Q: What is the target?

A: It is a phospholipid/glycerol acyltransferase domain-containing protein from an unclassified Candidatus Rokubacteria bacterium, possibly just one domain of it. The site spans helices and loops rich in arginine, with a lysine and several prolines.

Q: The target sequence is: MYRLVRAGCAPLLRSWFDLEVEGAEHLPASGPFILAANHHNYLDGVVLGVALPRPVSFLVMPRVYRASPFHPAFHRHIRSIPINLQRPDPGAIKRALRVLEDGGVVGIFPEGPFSREGQLVPGQPGVATIALRSGAPVVPAAIRGTFEALVGQRFHVPRRHPLAVRFGPPLHVDSPRLARATRGDREEITRRIMGQIASLLDGRANRMSEARAWR

The starting binder, a 93-residue minibinder, is: DDFEDRLDDIMDELIDELFDELKELKKKDPKNFRKNMKEHVRGSREDFKEIIERRLPGASRRELEEIDDYIDDFIDILLDDFLDDYFDDFFDN

Co-folded model of the target and the binder:
Amino acid sequence: MYRLVRAGCAPLLRSWFDLEVEGAEHLPASGPFILAANHHNYLDGVVLGVALPRPVSFLVMPRVYRASPFHPAFHRHIRSIPINLQRPDPGAIKRALRVLEDGGVVGIFPEGPFSREGQLVPGQPGVATIALRSGAPVVPAAIRGTFEALVGQRFHVPRRHPLAVRFGPPLHVDSPRLARATRGDREEITRRIMGQIASLLDGRANRMSEARAWR
Amino acid sequence: DDFEDRLDDIMDELIDELFDELKELKKKDPKNFRKNMKEHVRGSREDFKEIIERRLPGASRRELEEIDDYIDDFIDILLDDFLDDYFDDFFDN
């Protein structure tokens, strides 16, 4: 199912949205990793799922399902891990850890809820918990264009707008203190991940970032 | 796959009930809530095991070990990570 959905979405994203992908050389070819990206709307998961050549299990809030034109059963078919909005959700973290233990890829939007203003907001510590407990590297990713494609649109139908994804080098969070990580450790790791995403969004450090969506 | 999915579903129900119990525990003794919460969560291990084994009858020896490991990991994550990161915000509101 995942490969068929990806194969159907890829031509649309590449031709209608002019999707450009940078930094794919940073992606581990095998083994588990965490994909951490900024988040604006339901297109972000679709864009990353096409840009990444490996299946991704996304940790998503139920609000993402309601904001998309797709039926919730469709999101279950593409390997989404829903998060409880009413309480801290250790079950979602356990499911993510299981995916990583099995050698899979977990996608996380550390901001949690959608950024309503198109700006990067502080990340939540769940990404750090998963990174520390799994030992998996964190690949930061920046997504551009998805906010602009949907802002002001009715019925959640995107307008034509250039989309771009930029992957950064893997960040390893290994520490002799893994079993005893403190809240402060998790906050620092989260800030490092968000800092890498912010750097990728900025684009000033990468001369190869001439895609329309980055301008 | 079916076993892990059913285990996940059962645990989601048990965690919902646990959080309801923790909210009541806070109402009854707010001053000692952190201590009482930790004791209650640790004490829930055997209750979780009993309920899960009853709802998954005929589990193999390997599956019974998986249930034990699942519960231990889950309680560890809850106590070590979530207490520090989220519990004050969640239970103070």

Where do the outcomes come from?

A: All structures and effects on binding here come from computation rather than measurement. Each mutant alters the binder and is compared with the best design so far.

Q: What does p.Tyr70Phe do?

A: It is predicted to impair binding. Tyr70, in the binder's third helix, rests against the target's Lys94. Phenylalanine lacks only the hydroxyl, so polarity may matter here, but no reliable pose emerges to show how.

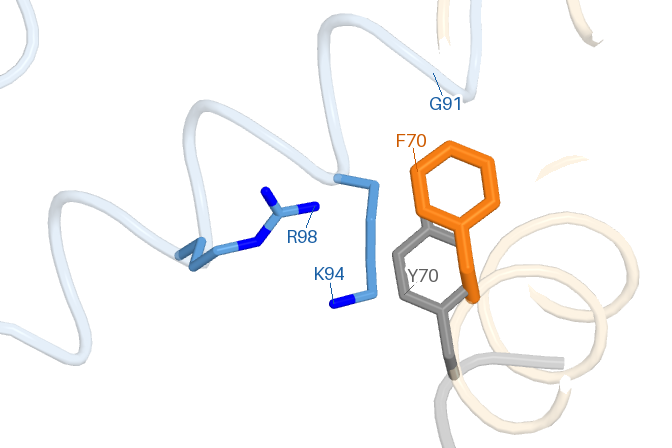
The p.Tyr70Phe change near target Lys94 and Arg98, with the old side chain gray, the new one orange and target residues blue. These views use one predicted model apiece and draw its polar contacts as dashes; the text follows the consensus of the predictions, so the two can differ.

Q: And p.Asp12Trp, in the first helix?

A: This mutant is expected to be a much weaker binder. Asp12 forms a salt bridge with the target's Arg95, despite lying near its like-charged Asp89. Tryptophan cannot make that bridge, and its placement is uncertain.

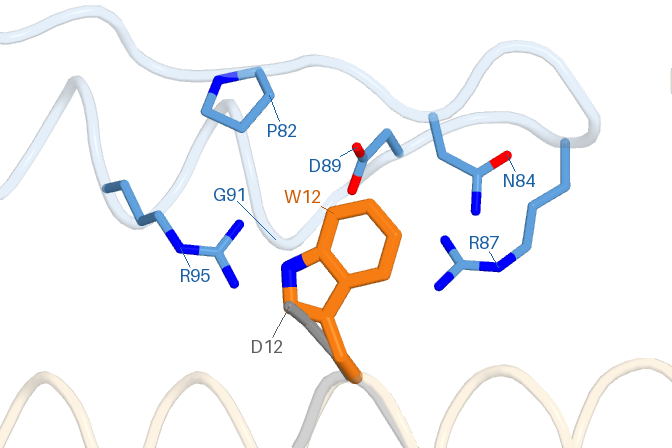
The p.Asp12Trp change laid onto the earlier pose, near target Arg87, Asp89 and Arg95.

Q: What about p.Asp12Arg?

A: It is predicted to destabilize the complex greatly. The pose is unreliable, but a positive charge probably turns attraction to the target's Arg95 into repulsion.

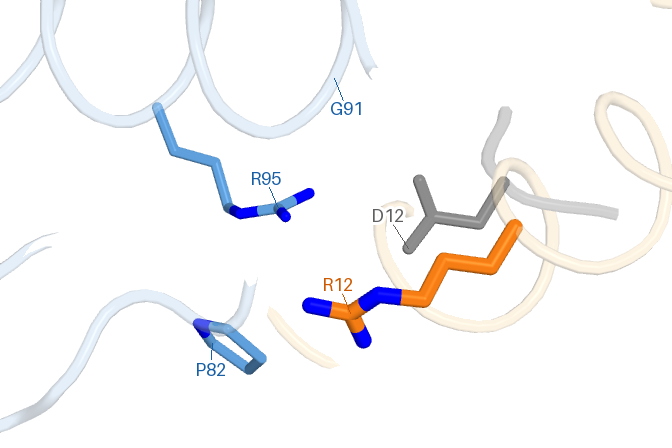
The p.Asp12Arg change near target Gly91 and Arg95.

Q: And p.Asp12Ser?

A: Serine is predicted to impair binding, though less severely, again without a dependable pose. All three replacements remove the negative charge, suggesting that the bridge matters and that bulk or positive charge adds to the cost.

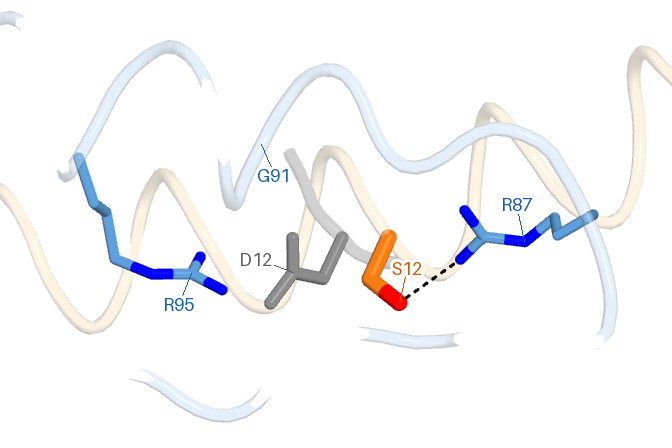
The p.Asp12Ser change near target Arg87 and Arg95.

Q: How does p.Ile77Glu fare?

A: It is expected to be a far weaker binder. Ile77, in the third helix, lies against the target's Arg133. Glutamate might pair with arginine, but no trustworthy pose results, so this spot probably needs nonpolar packing.

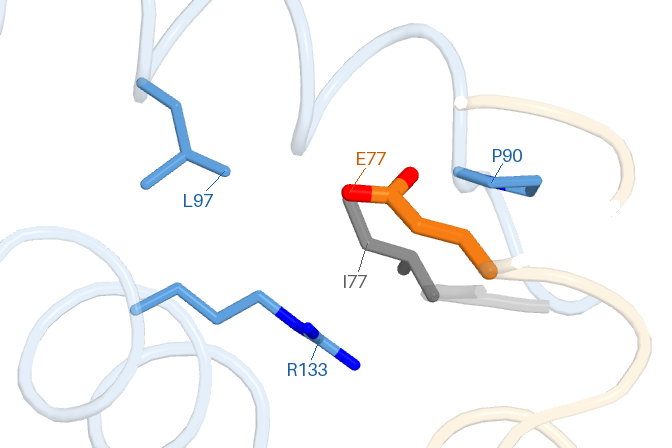
The p.Ile77Glu change near target Pro90, Leu97 and Arg133.

Q: What follows from p.Asp80Glu?

A: Predicted binding is essentially unchanged, so Asp80 stays. From the third helix it only grazes the target's Arg133 and Arg186. The longer glutamate keeps the charge and leans on the target's Arg180, to no evident benefit.

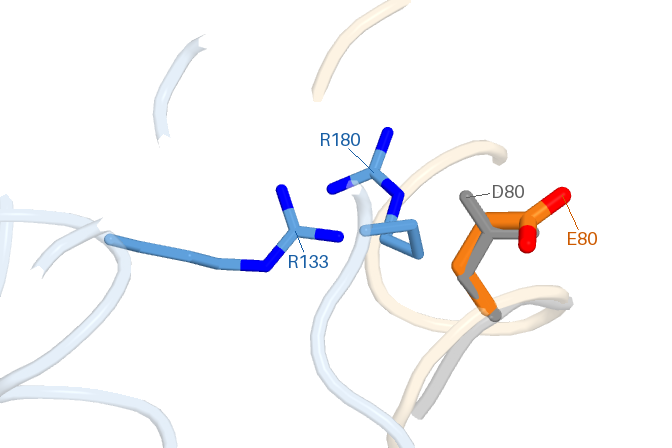
The p.Asp80Glu change near target Arg133 and Arg180.

Q: What about p.Glu4Tyr + p.Ile77Glu?

A: The pair is predicted to impair binding severely, with no credible pose. Glu4, in the first helix, only brushes the target's Arg98. Losing Ile77 is very costly by itself, so the tyrosine's effect is unknown.

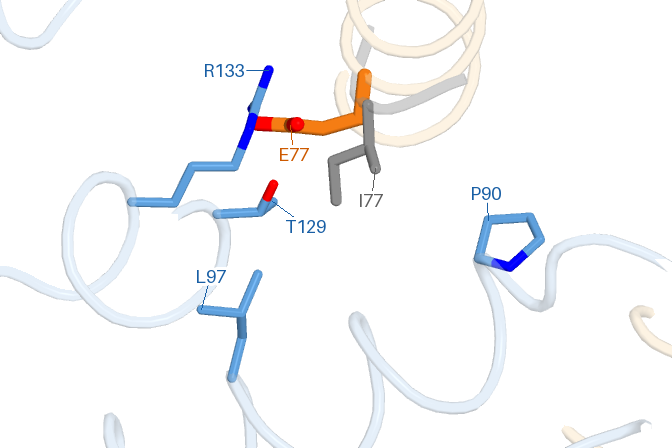
The p.Ile77Glu change laid onto the earlier pose, near target Pro90, Thr129 and Arg133.

Q: And p.Phe19Tyr + p.Phe90Tyr?

A: These are predicted to stabilize the complex, and both are carried forward. The rings, in the first and third helices, still sit against the target's loop residues Arg87 and Pro88, and Tyr19 adds a hydrogen bond to the Pro88 backbone. The binder's Tyr86 also gains one to the target's Gly126 backbone, while its Asp81 loses a salt bridge to Arg186. This mutant cannot divide the credit between the changes.

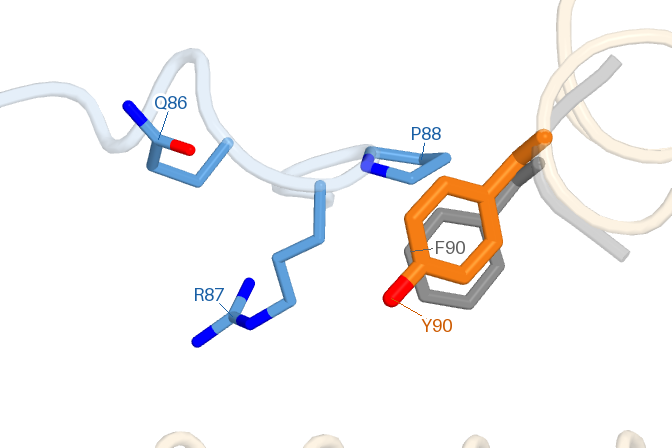
The p.Phe90Tyr change near target Gln86, Arg87 and Pro88.

Q: What does p.Tyr19Phe + p.Asp76Thr do?

A: It is expected to give a weaker binder. Phe19 keeps the packing but loses the hydrogen bond to the target's Pro88. In the third helix, Asp76 hydrogen-bonds through its backbone to the target's Arg133, which threonine scarcely reaches. Either loss could contribute.

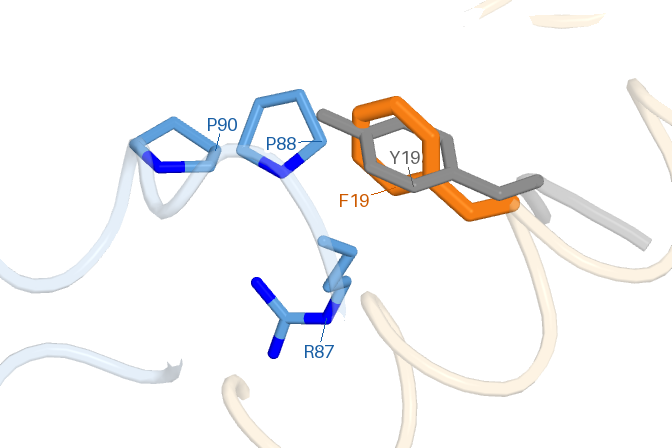
The p.Tyr19Phe change near target Arg87, Pro88 and Pro90.

Q: And p.Tyr19Phe alone?

A: It is predicted to destabilize the complex. The ring stays against the target's Arg87 and Pro88, but the hydrogen bond to Pro88 disappears, as does the one from the binder's Tyr86 to Gly126. This isolates the Tyr19 hydroxyl, which probably helps anchor the loop, so it stays.

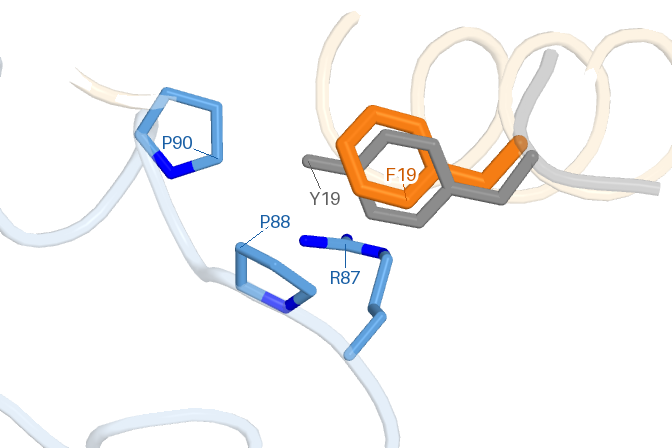
The p.Tyr19Phe change on its own, near target Arg87, Pro88 and Pro90.

Q: How about p.Glu4Gln + p.Phe48Trp?

A: This mutant is expected to be a stronger binder and becomes the best design so far. Glu4 by now has a salt bridge with the target's Arg98; glutamine stays against it and hydrogen-bonds instead. Position 48, in the second helix, makes no lasting target contact with either ring. The binder's Asp9 and Asp81 gain salt bridges to Arg95 and Arg186 respectively, but neither change can be credited alone.

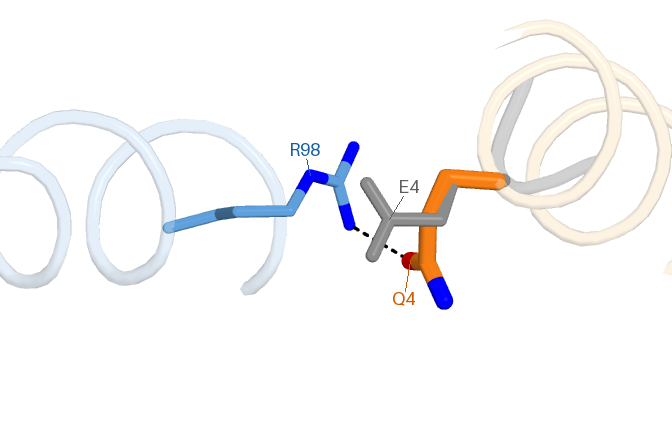
The p.Glu4Gln change beside target Arg98.

Q: What happens with p.Phe74Ile?

A: It is predicted to improve binding and is kept. Phe74, in the third helix, spreads over the target's Pro90, Gly91 and Lys94, whereas isoleucine touches just Pro90. The binder's Ile77 now settles against the target's Pro90 and Ile93. The smaller side chain may let these nonpolar surfaces fit more closely, outweighing the salt bridges to Arg95 lost by the binder's Asp8 and Asp9.

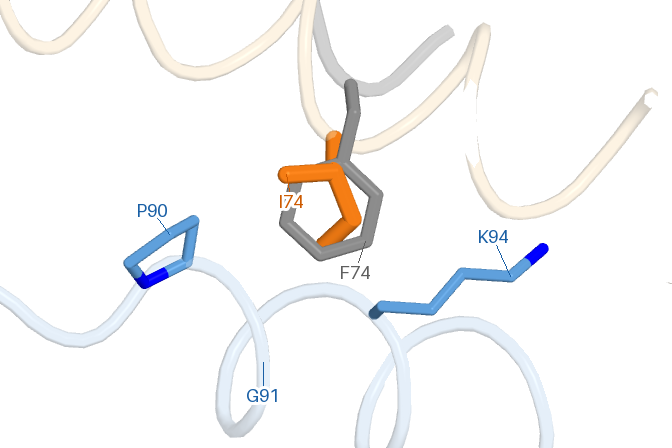
The p.Phe74Ile change near target Pro90, Gly91 and Lys94.

Q: And p.Tyr70Asp + p.Asp85Tyr?

A: Together they are predicted to destabilize the complex. Asp70 replaces packing on the target's Lys94 with salt bridges to Lys94 and Arg98. Further along the third helix, Tyr85 contacts the target's Pro125, Arg183 and Glu187 but gives up the aspartate's bridge to Arg186. That loss may outweigh the gains, though the changes are not separated.

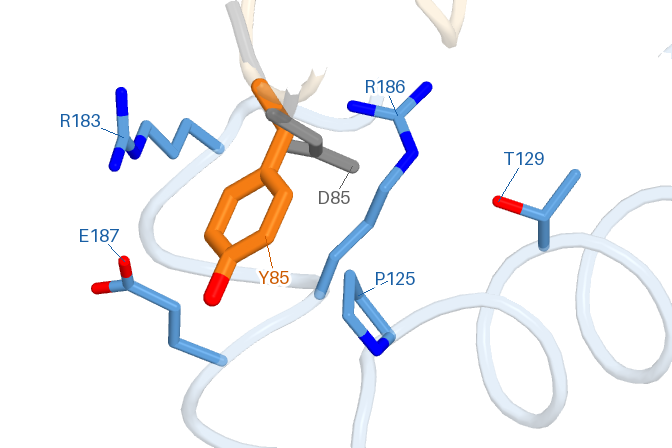
The p.Asp85Tyr change near target Pro125, Arg183, Arg186 and Glu187.

Q: What about p.Asp5Trp + p.Asp73Leu?

A: The mutant is expected to bind about equally well and is not adopted. Position 5, in the first helix, has no persistent target contact either way. In the third helix, Leu73 keeps the aspartate's packing on the target's Lys94 without its salt bridge, suggesting that this bridge is dispensable.

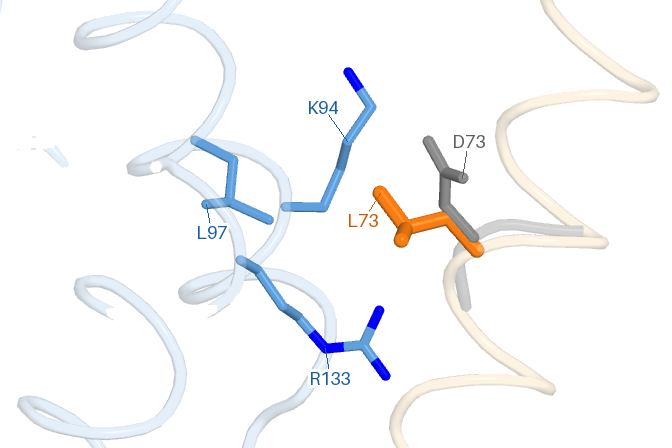
The p.Asp73Leu change near target Lys94, Leu97 and Arg133.

Q: How does p.Ile15Met + p.Phe82Arg fare?

A: It is predicted to impair binding greatly, and the binder shifts on the target. Phe82, in the third helix, covers the target's Pro88, Asp89, Pro90 and Ile93. Arginine leaves that patch, hydrogen-bonding to the target's Leu132 backbone beside the like-charged Arg133. In the first helix, Met15 keeps the isoleucine's contact with Pro90 but not with Arg87. Losing the ring is the likelier cause, though it is not isolated.

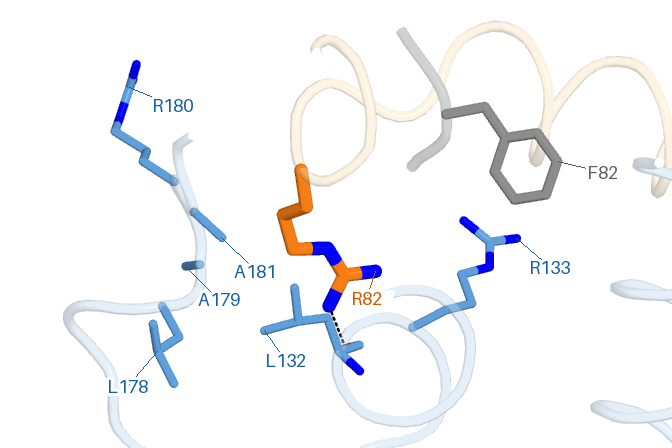
The p.Phe82Arg change near target Leu132, Arg133 and Arg180, with the old binder laid onto the new pose.

Q: And p.Gln4Met + p.Asp84Glu?

A: These are predicted to leave the complex about as stable, and neither is kept. Methionine lies against the target's Arg98 as glutamine does. Glu84, in the third helix, retains packing and hydrogen bonding with the target's Arg183 and adds a salt bridge to Arg186, without a net gain.

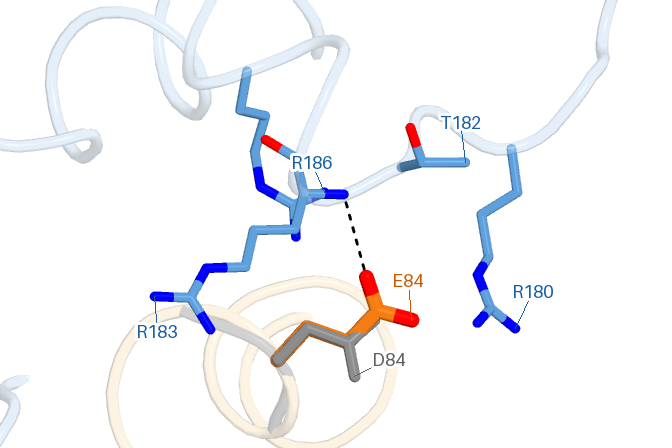
The p.Asp84Glu change near target Arg183 and Arg186.

Q: What does p.Tyr70Asn do?

A: It has little predicted effect on binding, so Tyr70 stays. Asparagine gives up packing on the target's Lys94, only skimming it and Arg98. The ring therefore seems optional. Polarity may explain the contrast with phenylalanine, although that change is made in an earlier design.

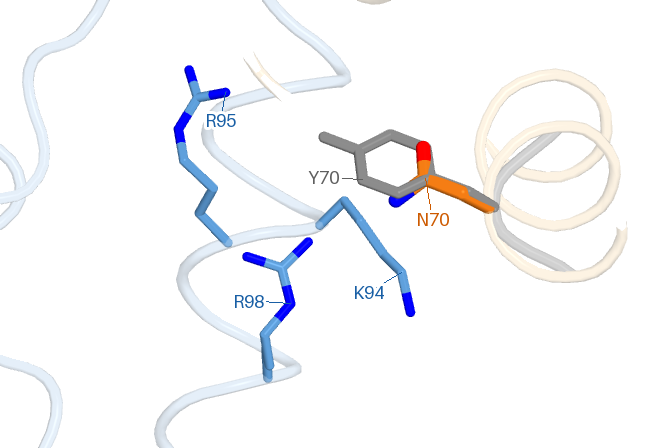
The p.Tyr70Asn change near target Lys94, Arg95 and Arg98.

Q: Which design is best overall?

A: The one carrying p.Glu4Gln + p.Phe19Tyr + p.Phe48Trp + p.Phe74Ile + p.Phe90Tyr. It is expected to be a much stronger binder than the starting design, and its interface is predicted with confidence.

Its sequence is: DDFQDRLDDIMDELIDELYDELKELKKKDPKNFRKNMKEHVRGSREDWKEIIERRLPGASRRELEEIDDYIDDIIDILLDDFLDDYFDDYFDN

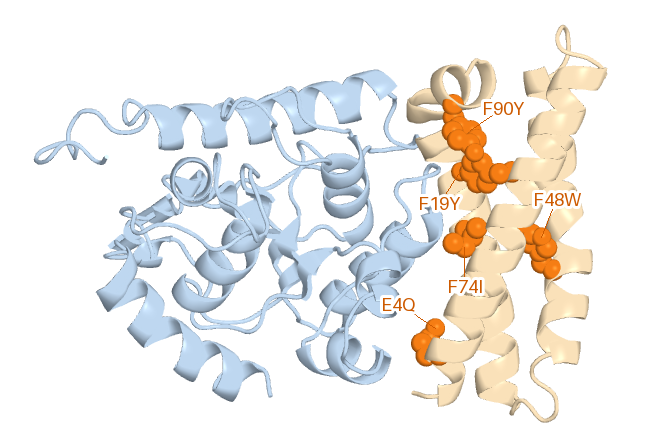
The whole final complex, with the target pale blue, the binder pale orange and side chains that differ from the start as orange spheres.

Q: What does this target want from a binder?

A: The predictions favor a nonpolar center ringed by acidic residues. The binder's Ile74, Ile77 and Phe82 cover the target's Pro90 and its surroundings, with isoleucine preferred to phenylalanine at 74. Binder tyrosines 19, 86 and 90 gather around the target's Pro88, and position 19 benefits from a hydroxyl that reaches the backbone.

Around this center, the predictions favor keeping the binder's Asp12 opposite the target's Arg95. Its Asp16 pairs with Arg87, Asp81 with Arg133 and Arg186, and Asp85 with Arg186, though none of those three is changed alone. Binder positions 4, 73, 80 and 84 appear more tolerant, and extra salt bridges do not guarantee a gain. The things to avoid are removing the negative charge at 12, placing a charge at 77 or probably 82, and swapping tyrosine for phenylalanine at 19 or 70.